# Reading mutations in a minibinder against TsaE

The starting design is an 86-residue minibinder with two helices joined by a long loop. It lies against Sneathiella TsaE, the ATPase subunit of the tRNA threonylcarbamoyltransferase complex. All structures and binding effects here are model predictions, and experiments might show otherwise.

Target sequence: MTHSLIFDRRVPSLAATAILAGEVADLLRPGDIIALGGTLGAGKTAFARALVRHLAQEEIDVPSPTYNLLLTYDFDDFCLYHYDLYRLETPEEAFELDIDEAFDTGVSLIEWPDRLGKYLPAGHLLIEITSEEGASEEARIIRFYGNASWKQRLTALSGAYDA

Starting binder: MSRRERLRQLRRDLEDLRELGRRKSALAERLEAAGGGSVTFDLLDGNPSGSPGDTPPDLPALRRENRRLREEQRAYRRERRAIKAQ

Computed backbone of the complex, before any changes:
């Protein structure tokens, strides 16, 4: 099993980040696991919030699940499980947060995914968000890492030039 | 159950699920407040300036209510799956 860089995208603003998050939202299917990487303050929660709002088709409140570790959003086709595992004490605690149901039937959006250790399934998509030195404060480089299945699914986002 | 009746039940259950989700979000905000904005103070090792909150929330009670709401949501999700399998 190999995670490799599929593509990256520079986003100059929070609005551009939200557009990309919506493009990701449009391709989600039950069983998908999206891991969000990056340092504290990199914009993982902003990306997650934009993705959820896109699925809801409205500007709902999307608070950070920093202290309760999990918030859920129910849609016609799946439940979205938004995890922030920064304060998770052991990987086994994730089973008290419905992680098995989330991975089976839902869509998971996981901040701080390394806190899951061995329980993070190999088939996840990693979206890594980093700031760019010398760029504006909202500018980010967003990198997508995944397996061949994810590369195929992301073809439209990586552009027709992937040939 | 007719196709139209199944669709109405799925919509009602989704509305109930969304209402439970809003209640959990409100609890998440209260839990965050009970942590005292700890992200800011984690960078500054010291007591927050100003007075502490007058009445701290009962964190165990808030966590119990969050767990209860989660169990209720799971019941609605099971019902939706059963209807969709018809």
């Amino acid at each position: 099993m190999t995670h490799s860089l599929i593509f990256d995208r520079r986003v100059p603003s929070l609005a551009a980040t939200a557009i990309l998050a919506g493009e990701v939202a449009d391709l989600l299917r039950p069983g998908d696991i999206i891991a969000l990487g990056g340092t504290l303050g990199a914009g993982k929660t902003a990306f997650a919030r934009a993705l959820v709002r896109h699925l809801a088709q409205e500007e709902i409140d999307v608070p950070s699940p920093t202290y309760n570790l999990l918030l859920t959003y129910d849609f016609d086709d799946f439940c979205l499980y938004h995890y922030d595992l920064y304060r998770l004490e052991t990987p086994e605690e994730a089973f008290e947060l419905d992680i098995d149901e989330a991975f089976d039937t839902g869509v998971s959006l996981i901040e701080w995914p390394d806190r899951l250790g061995k329980y993070l399934p190999a088939g996840h998509l990693l979206i890594e968000i980093t700031s760019e030195e010398g760029a504006s404060e909202e500018a980010r480089i967003i990198r997508f890492y995944g397996n061949a299945s994810w590369k195929q699914r992301l073809t439209a986002l990586s552009g027709a030039y992937d040939a | 159950m007719s196709r139209r009746e199944r669709l109405r039940q799925l919509r009602r259950d989704l509305e109930d699920l969304r209402e439970l989700g809003r209640r959990k979000s409100a609890l998440a905000e209260r839990l965050e407040a009970a942590g005292g904005g700890s992200v800011t103070f984690d960078l500054l090792d010291g007591n927050p300036s100003g007075s502490p909150g007058d009445t701290p929330p009962d964190l165990p009670a808030l966590r119990r209510e969050n767990r209860r709401l989660r169990e209720e949501q799971r019941a609605y999700r099971r019902e939706r799956r059963a209807i969709k399998a018809q």

The binder's first helix runs along the target from Asp76 and Asp74 to Tyr67 and Pro63. Its second helix presents arginines to the target's Asp74, Asp98 and Glu101.

## 1. D16A

The binder's Asp16, in the first helix, has no lasting target contact. Is D16A predicted to weaken or strengthen binding?

It strengthens predicted binding greatly and becomes the running best. Ala16 makes no lasting contact either, though the binder's Pro48 now meets the target's Thr66. The contacts hardly explain the gain, but alanine may stabilize the helix better than aspartate.

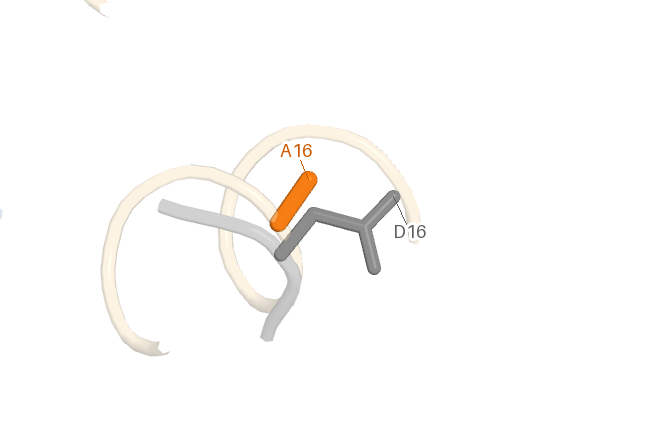
D16A, with the old side chain gray and the new one orange; target residues, blue in these close-ups, are too distant to appear. Throughout, dashed lines are the polar contacts of just the one model drawn; some don't hold up in repeat predictions, and the text doesn't count them.

## 2. R80Y

The binder's Arg80, in the second helix, grazes the target's Phe75 and Asp76. What is the expected effect of R80Y?

Binding is expected to fall sharply, so the mutation is dropped. The mutant cannot be placed reliably on the target. Losing a positive charge near Asp76, or adding a rigid ring, may be responsible.

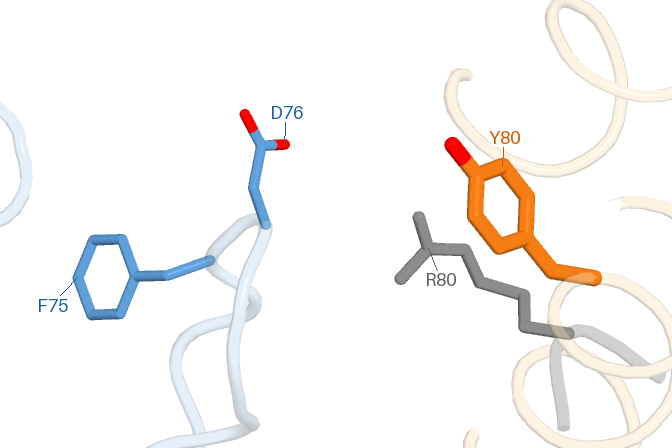
R80Y beside the target's Phe75 and Asp76.

## 3. R77A

The binder's Arg77, in the second helix, hydrogen-bonds to the target's Thr72, forms a salt bridge with Asp74 and rests against Cys79. Does R77A enhance predicted binding?

No, it is greatly diminished, and Arg77 stays. No dependable binding arrangement emerges, probably because alanine has neither the reach nor the charge for those interactions.

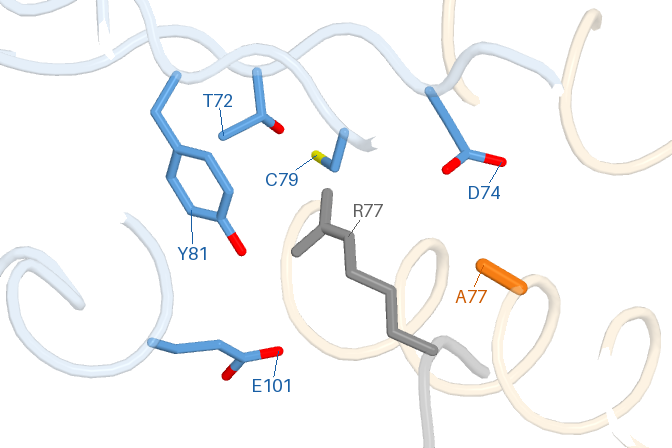
R77A with the target's Thr72, Asp74 and Cys79.

## 4. E29R

The binder's Glu29, in the first helix, touches the target's Pro63 and lies near the like-charged Asp61. Does E29R weaken or strengthen modelled binding?

It strengthens binding in the model and joins D16A in the running best. Arg29 keeps the Pro63 contact and forms a salt bridge with Asp61, while the binder shifts and its Pro48 leaves the target's Thr66. Turning repulsion into attraction is the likely benefit.

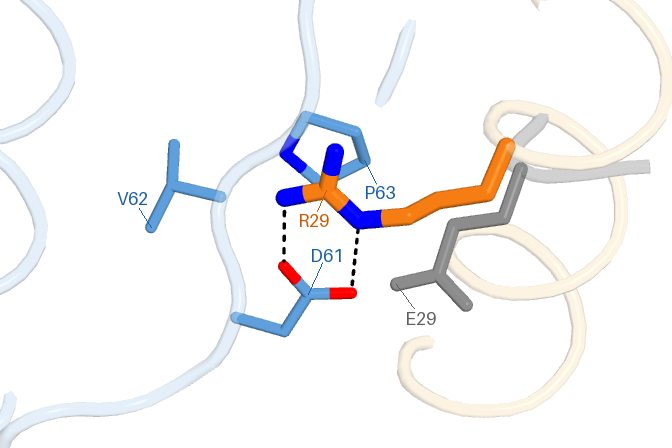
E29R near the target's Asp61, Val62 and Pro63.

## 5. L17F

The binder's Leu17, in the first helix, rests against the target's Asp74. How is L17F expected to affect binding?

It is expected to diminish binding severely and is discarded. The mutant's placement is uncertain. An aromatic ring may be too bulky for this spot.

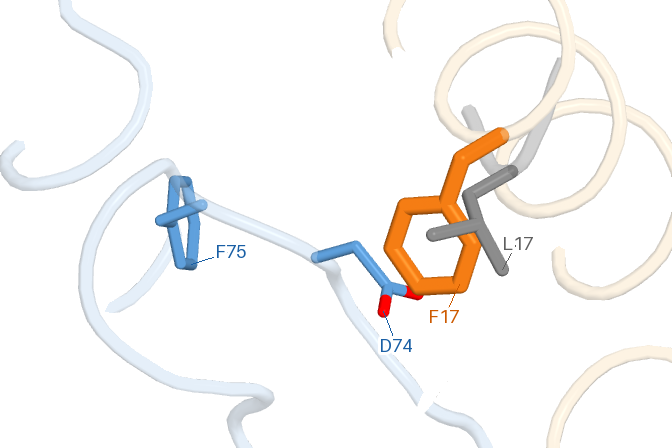
L17F laid onto the earlier design's pose, with the target's Asp74 and Phe75.

## 6. R70L

The binder's Arg70, in the second helix, hydrogen-bonds to the backbone of the target's Glu96 and pairs with Asp98. Is predicted binding enhanced by R70L?

No, it is essentially unaltered, and the running best stands. Leucine only brushes the target's Leu70, Glu96 and Asp98. The binder shifts, and its Arg74 takes up the Glu96 hydrogen bond and settles against Asp98, which may compensate.

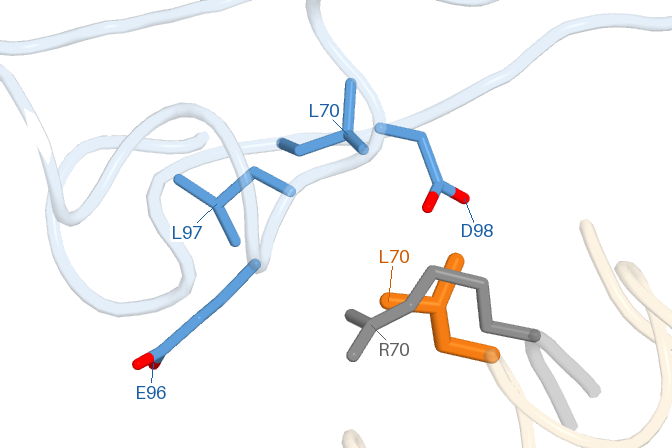
R70L among the target's Leu70, Glu96, Leu97 and Asp98.

## 7. G37A

The binder's Gly37, in the loop, lightly touches the target's Tyr67. Is G37A predicted to weaken or strengthen binding?

Neither; the prediction is steady, and glycine stays. Ala37 has no lasting target contact, suggesting that the original touch matters little.

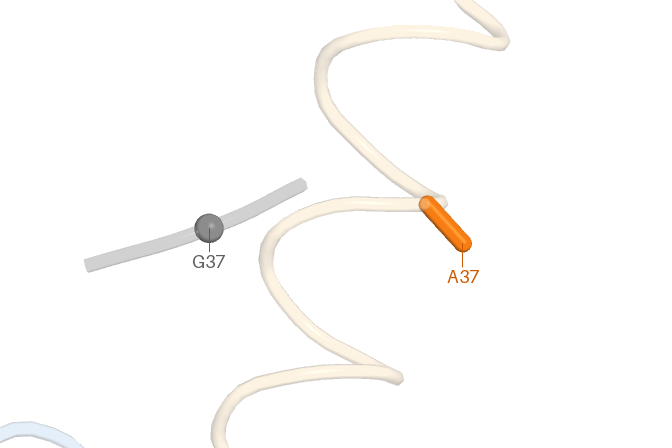
G37A, with the old binder laid onto the new pose and no target residue close enough to draw.

## 8. K24Q

The binder's Lys24, in the first helix, skims the target's Asn68, Leu71 and Thr72. What effect on binding is expected from K24Q?

It is expected to enhance binding and enters the running best. Gln24 skims the same residues, but the binder shifts, bringing its Leu31 against the target's Tyr67 and its Arg74 against Asp98. The benefit may come from this reseating, since glutamine adds no firm contact itself.

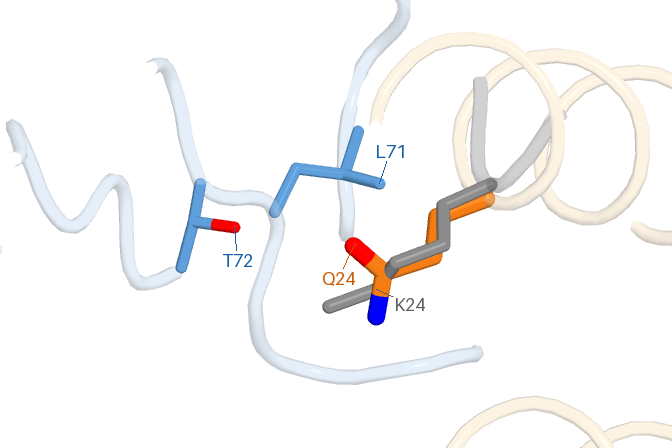
K24Q beside the target's Leu71 and Thr72.

## 9. R70D

In the running best, the binder's Arg70 now only grazes the target's Leu70, Glu96, Leu97 and Asp98. Does R70D enhance computed binding?

No, it is sharply diminished, and the mutant is set aside. It has no reliable placement. Since neutral leucine was tolerated earlier, repulsion from Glu96 and Asp98 is a likelier cause than the loss of arginine.

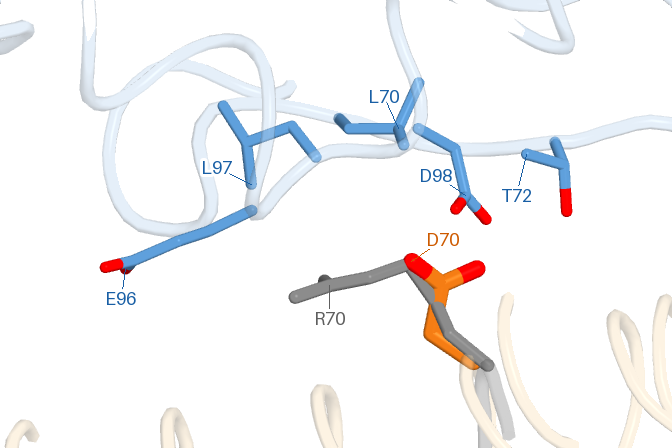
R70D with the target's Leu70, Glu96, Leu97 and Asp98.

## 10. L17F

The binder's Leu17 still lies against the target's Asp74. With K24Q present, does L17F weaken or strengthen predicted binding?

It weakens the prediction greatly and is again discarded. The binding arrangement is once more uncertain, suggesting that the reseating has made no room for a ring.

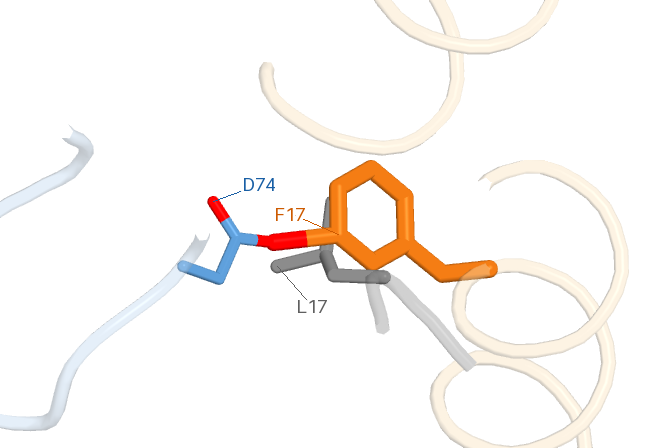
L17F next to the target's Asp74.

## 11. R70E

The binder's Arg70 sits in light contact with the target's Leu70 and Glu96 through Asp98. What is the expected effect of R70E?

Binding is expected to drop steeply, so arginine remains. Glu70 holds no lasting contact, and the binder shifts. Its Ala28 loses the target's Pro63, while its Leu31 and Arg63 lose Tyr67. As with aspartate, the acidic patch probably repels the negative charge.

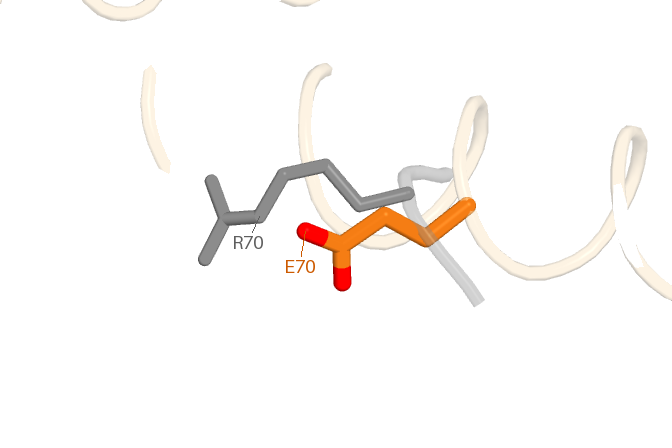
R70E, with the old binder laid onto the new pose and no target residue near enough to show.

## 12. R74F

The binder's Arg74, in the second helix, lies against the target's Asp98 and forms a salt bridge with it. Is modelled binding enhanced by R74F?

No, it is about the same, and the mutation is not kept. Phe74 rests against the target's Glu101, while the binder's Arg70 takes over the Asp98 salt bridge. These two arginines appear able to cover for each other.

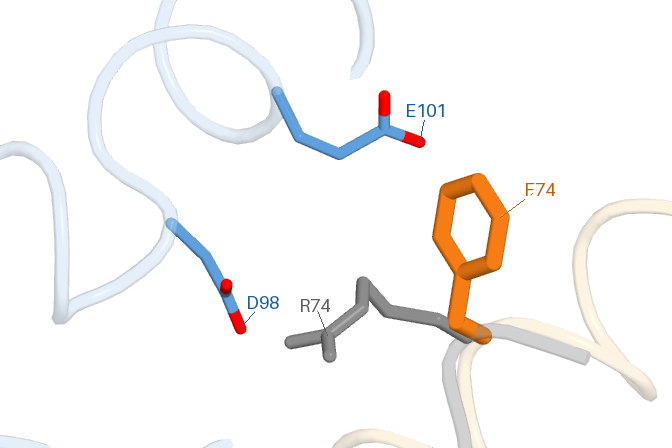
R74F with the target's Asp98 and Glu101.

## 13. G46N

The binder's Gly46, in the loop, has no lasting target contact. Should G46N weaken or strengthen predicted binding?

Neither; it holds steady, as does the running best. Asn46 also makes no lasting contact, which probably explains the indifference.

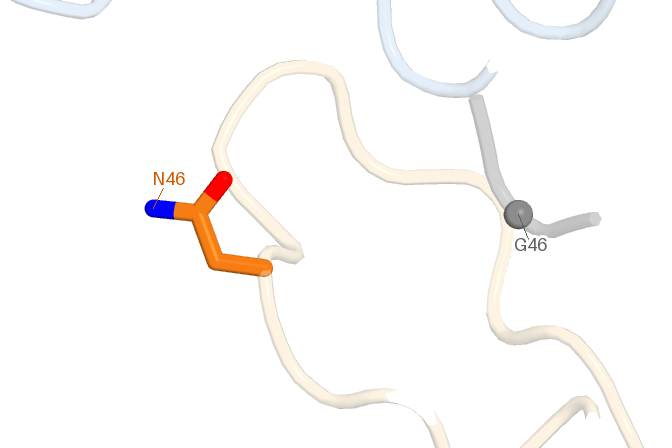
G46N, with the old binder laid onto the new pose and no target residue within drawing range.

## 14. R77N

The binder's Arg77 still engages the target's Thr72, Asp74 and Cys79. How is R77N expected to change binding?

It is expected to diminish binding greatly and is dropped. The mutant cannot be positioned with confidence. Asparagine can hydrogen-bond, but like alanine it is short and uncharged, so polarity alone seems insufficient.

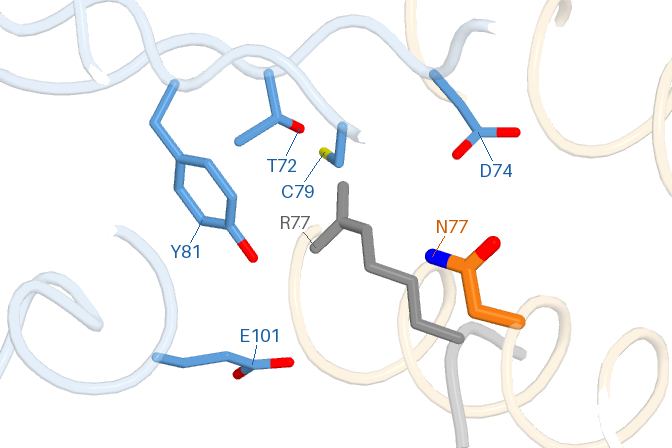
R77N near the target's Thr72, Asp74 and Cys79.

## 15. L17Y

The binder's Leu17 contacts the target's Asp74. Does L17Y enhance predicted binding?

No, it is much diminished, and leucine stays. No trustworthy placement emerges. Tyrosine's hydroxyl could in principle bond to aspartate, but the result matches phenylalanine's, pointing again to ring bulk.

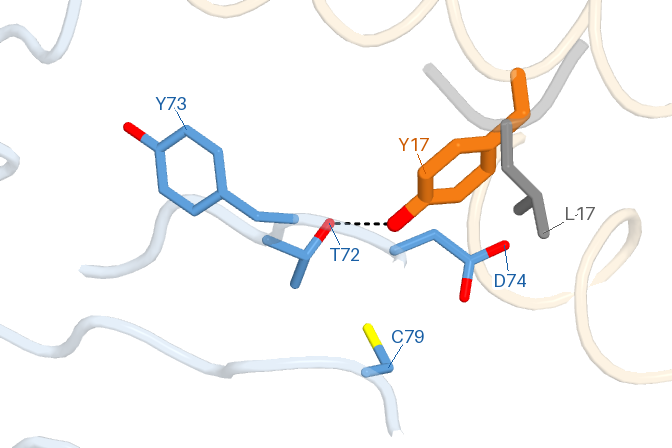
L17Y with the target's Thr72, Tyr73, Asp74 and Cys79.

## 16. D45E

The binder's Asp45, in the loop, brushes the target's Leu40, Thr45 and Ala46. Is D45E predicted to weaken or strengthen binding?

Neither; predicted binding is steady, and the mutation is not adopted. Glu45 keeps the charge but has no lasting contact, so those light touches seem dispensable.

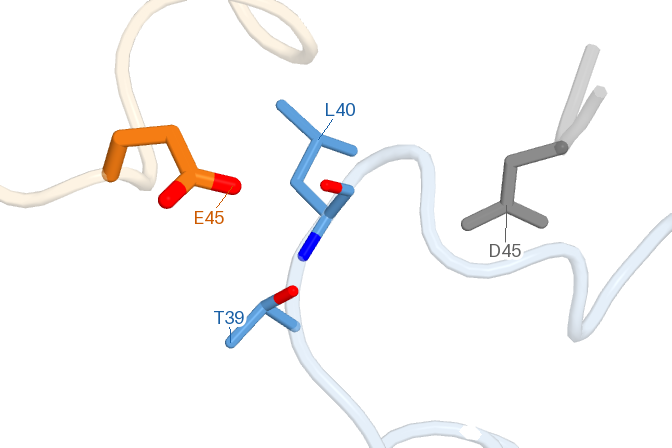
D45E, with the old binder laid onto the new pose, near the target's Thr39 and Leu40.

## The resulting design

The overall best carries D16A, K24Q and E29R. It is predicted to bind far better than the start, with a confidently modelled interface.

Final binder: MSRRERLRQLRRDLEALRELGRRQSALARRLEAAGGGSVTFDLLDGNPSGSPGDTPPDLPALRRENRRLREEQRAYRRERRAIKAQ

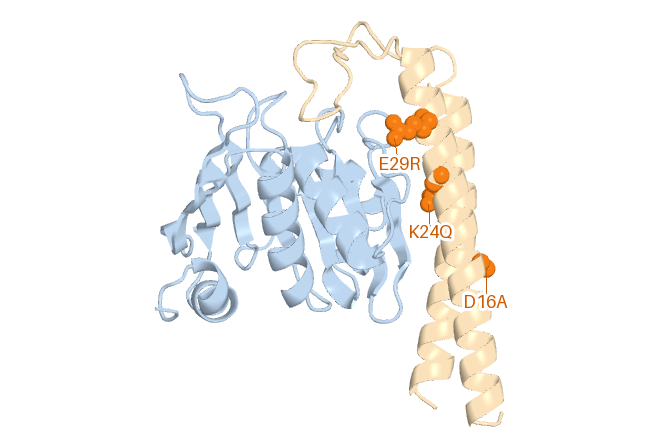
The final complex, with the target pale blue, the binder pale orange and the side chains that differ from the start as orange spheres.

## What this target wants

The predictions favor positive side chains facing the target's acidic surface. On the binder, that means Arg77 reaching Asp74 and Thr72, Arg29 pairing with Asp61, and Arg80 kept near Asp76. Arginine at binder position 70 or 74 can serve the target's Asp98, and either can be replaced singly by the hydrophobic residue tried there.

They also favor leucine at binder position 17, alanine at 16 and glutamine at 24, the last two probably acting indirectly. In the final model, the binder's Ala28 meets the target's Pro63 and Leu71, and its Leu31, Pro56, Leu59 and Arg63 gather around Tyr67, though none of these positions was mutated.

The predictions disfavor aromatic rings at binder positions 17 and 80, short uncharged residues at 77, and negative charges at 29 and 70. The conservative loop mutations at 37, 45 and 46 make little predicted difference.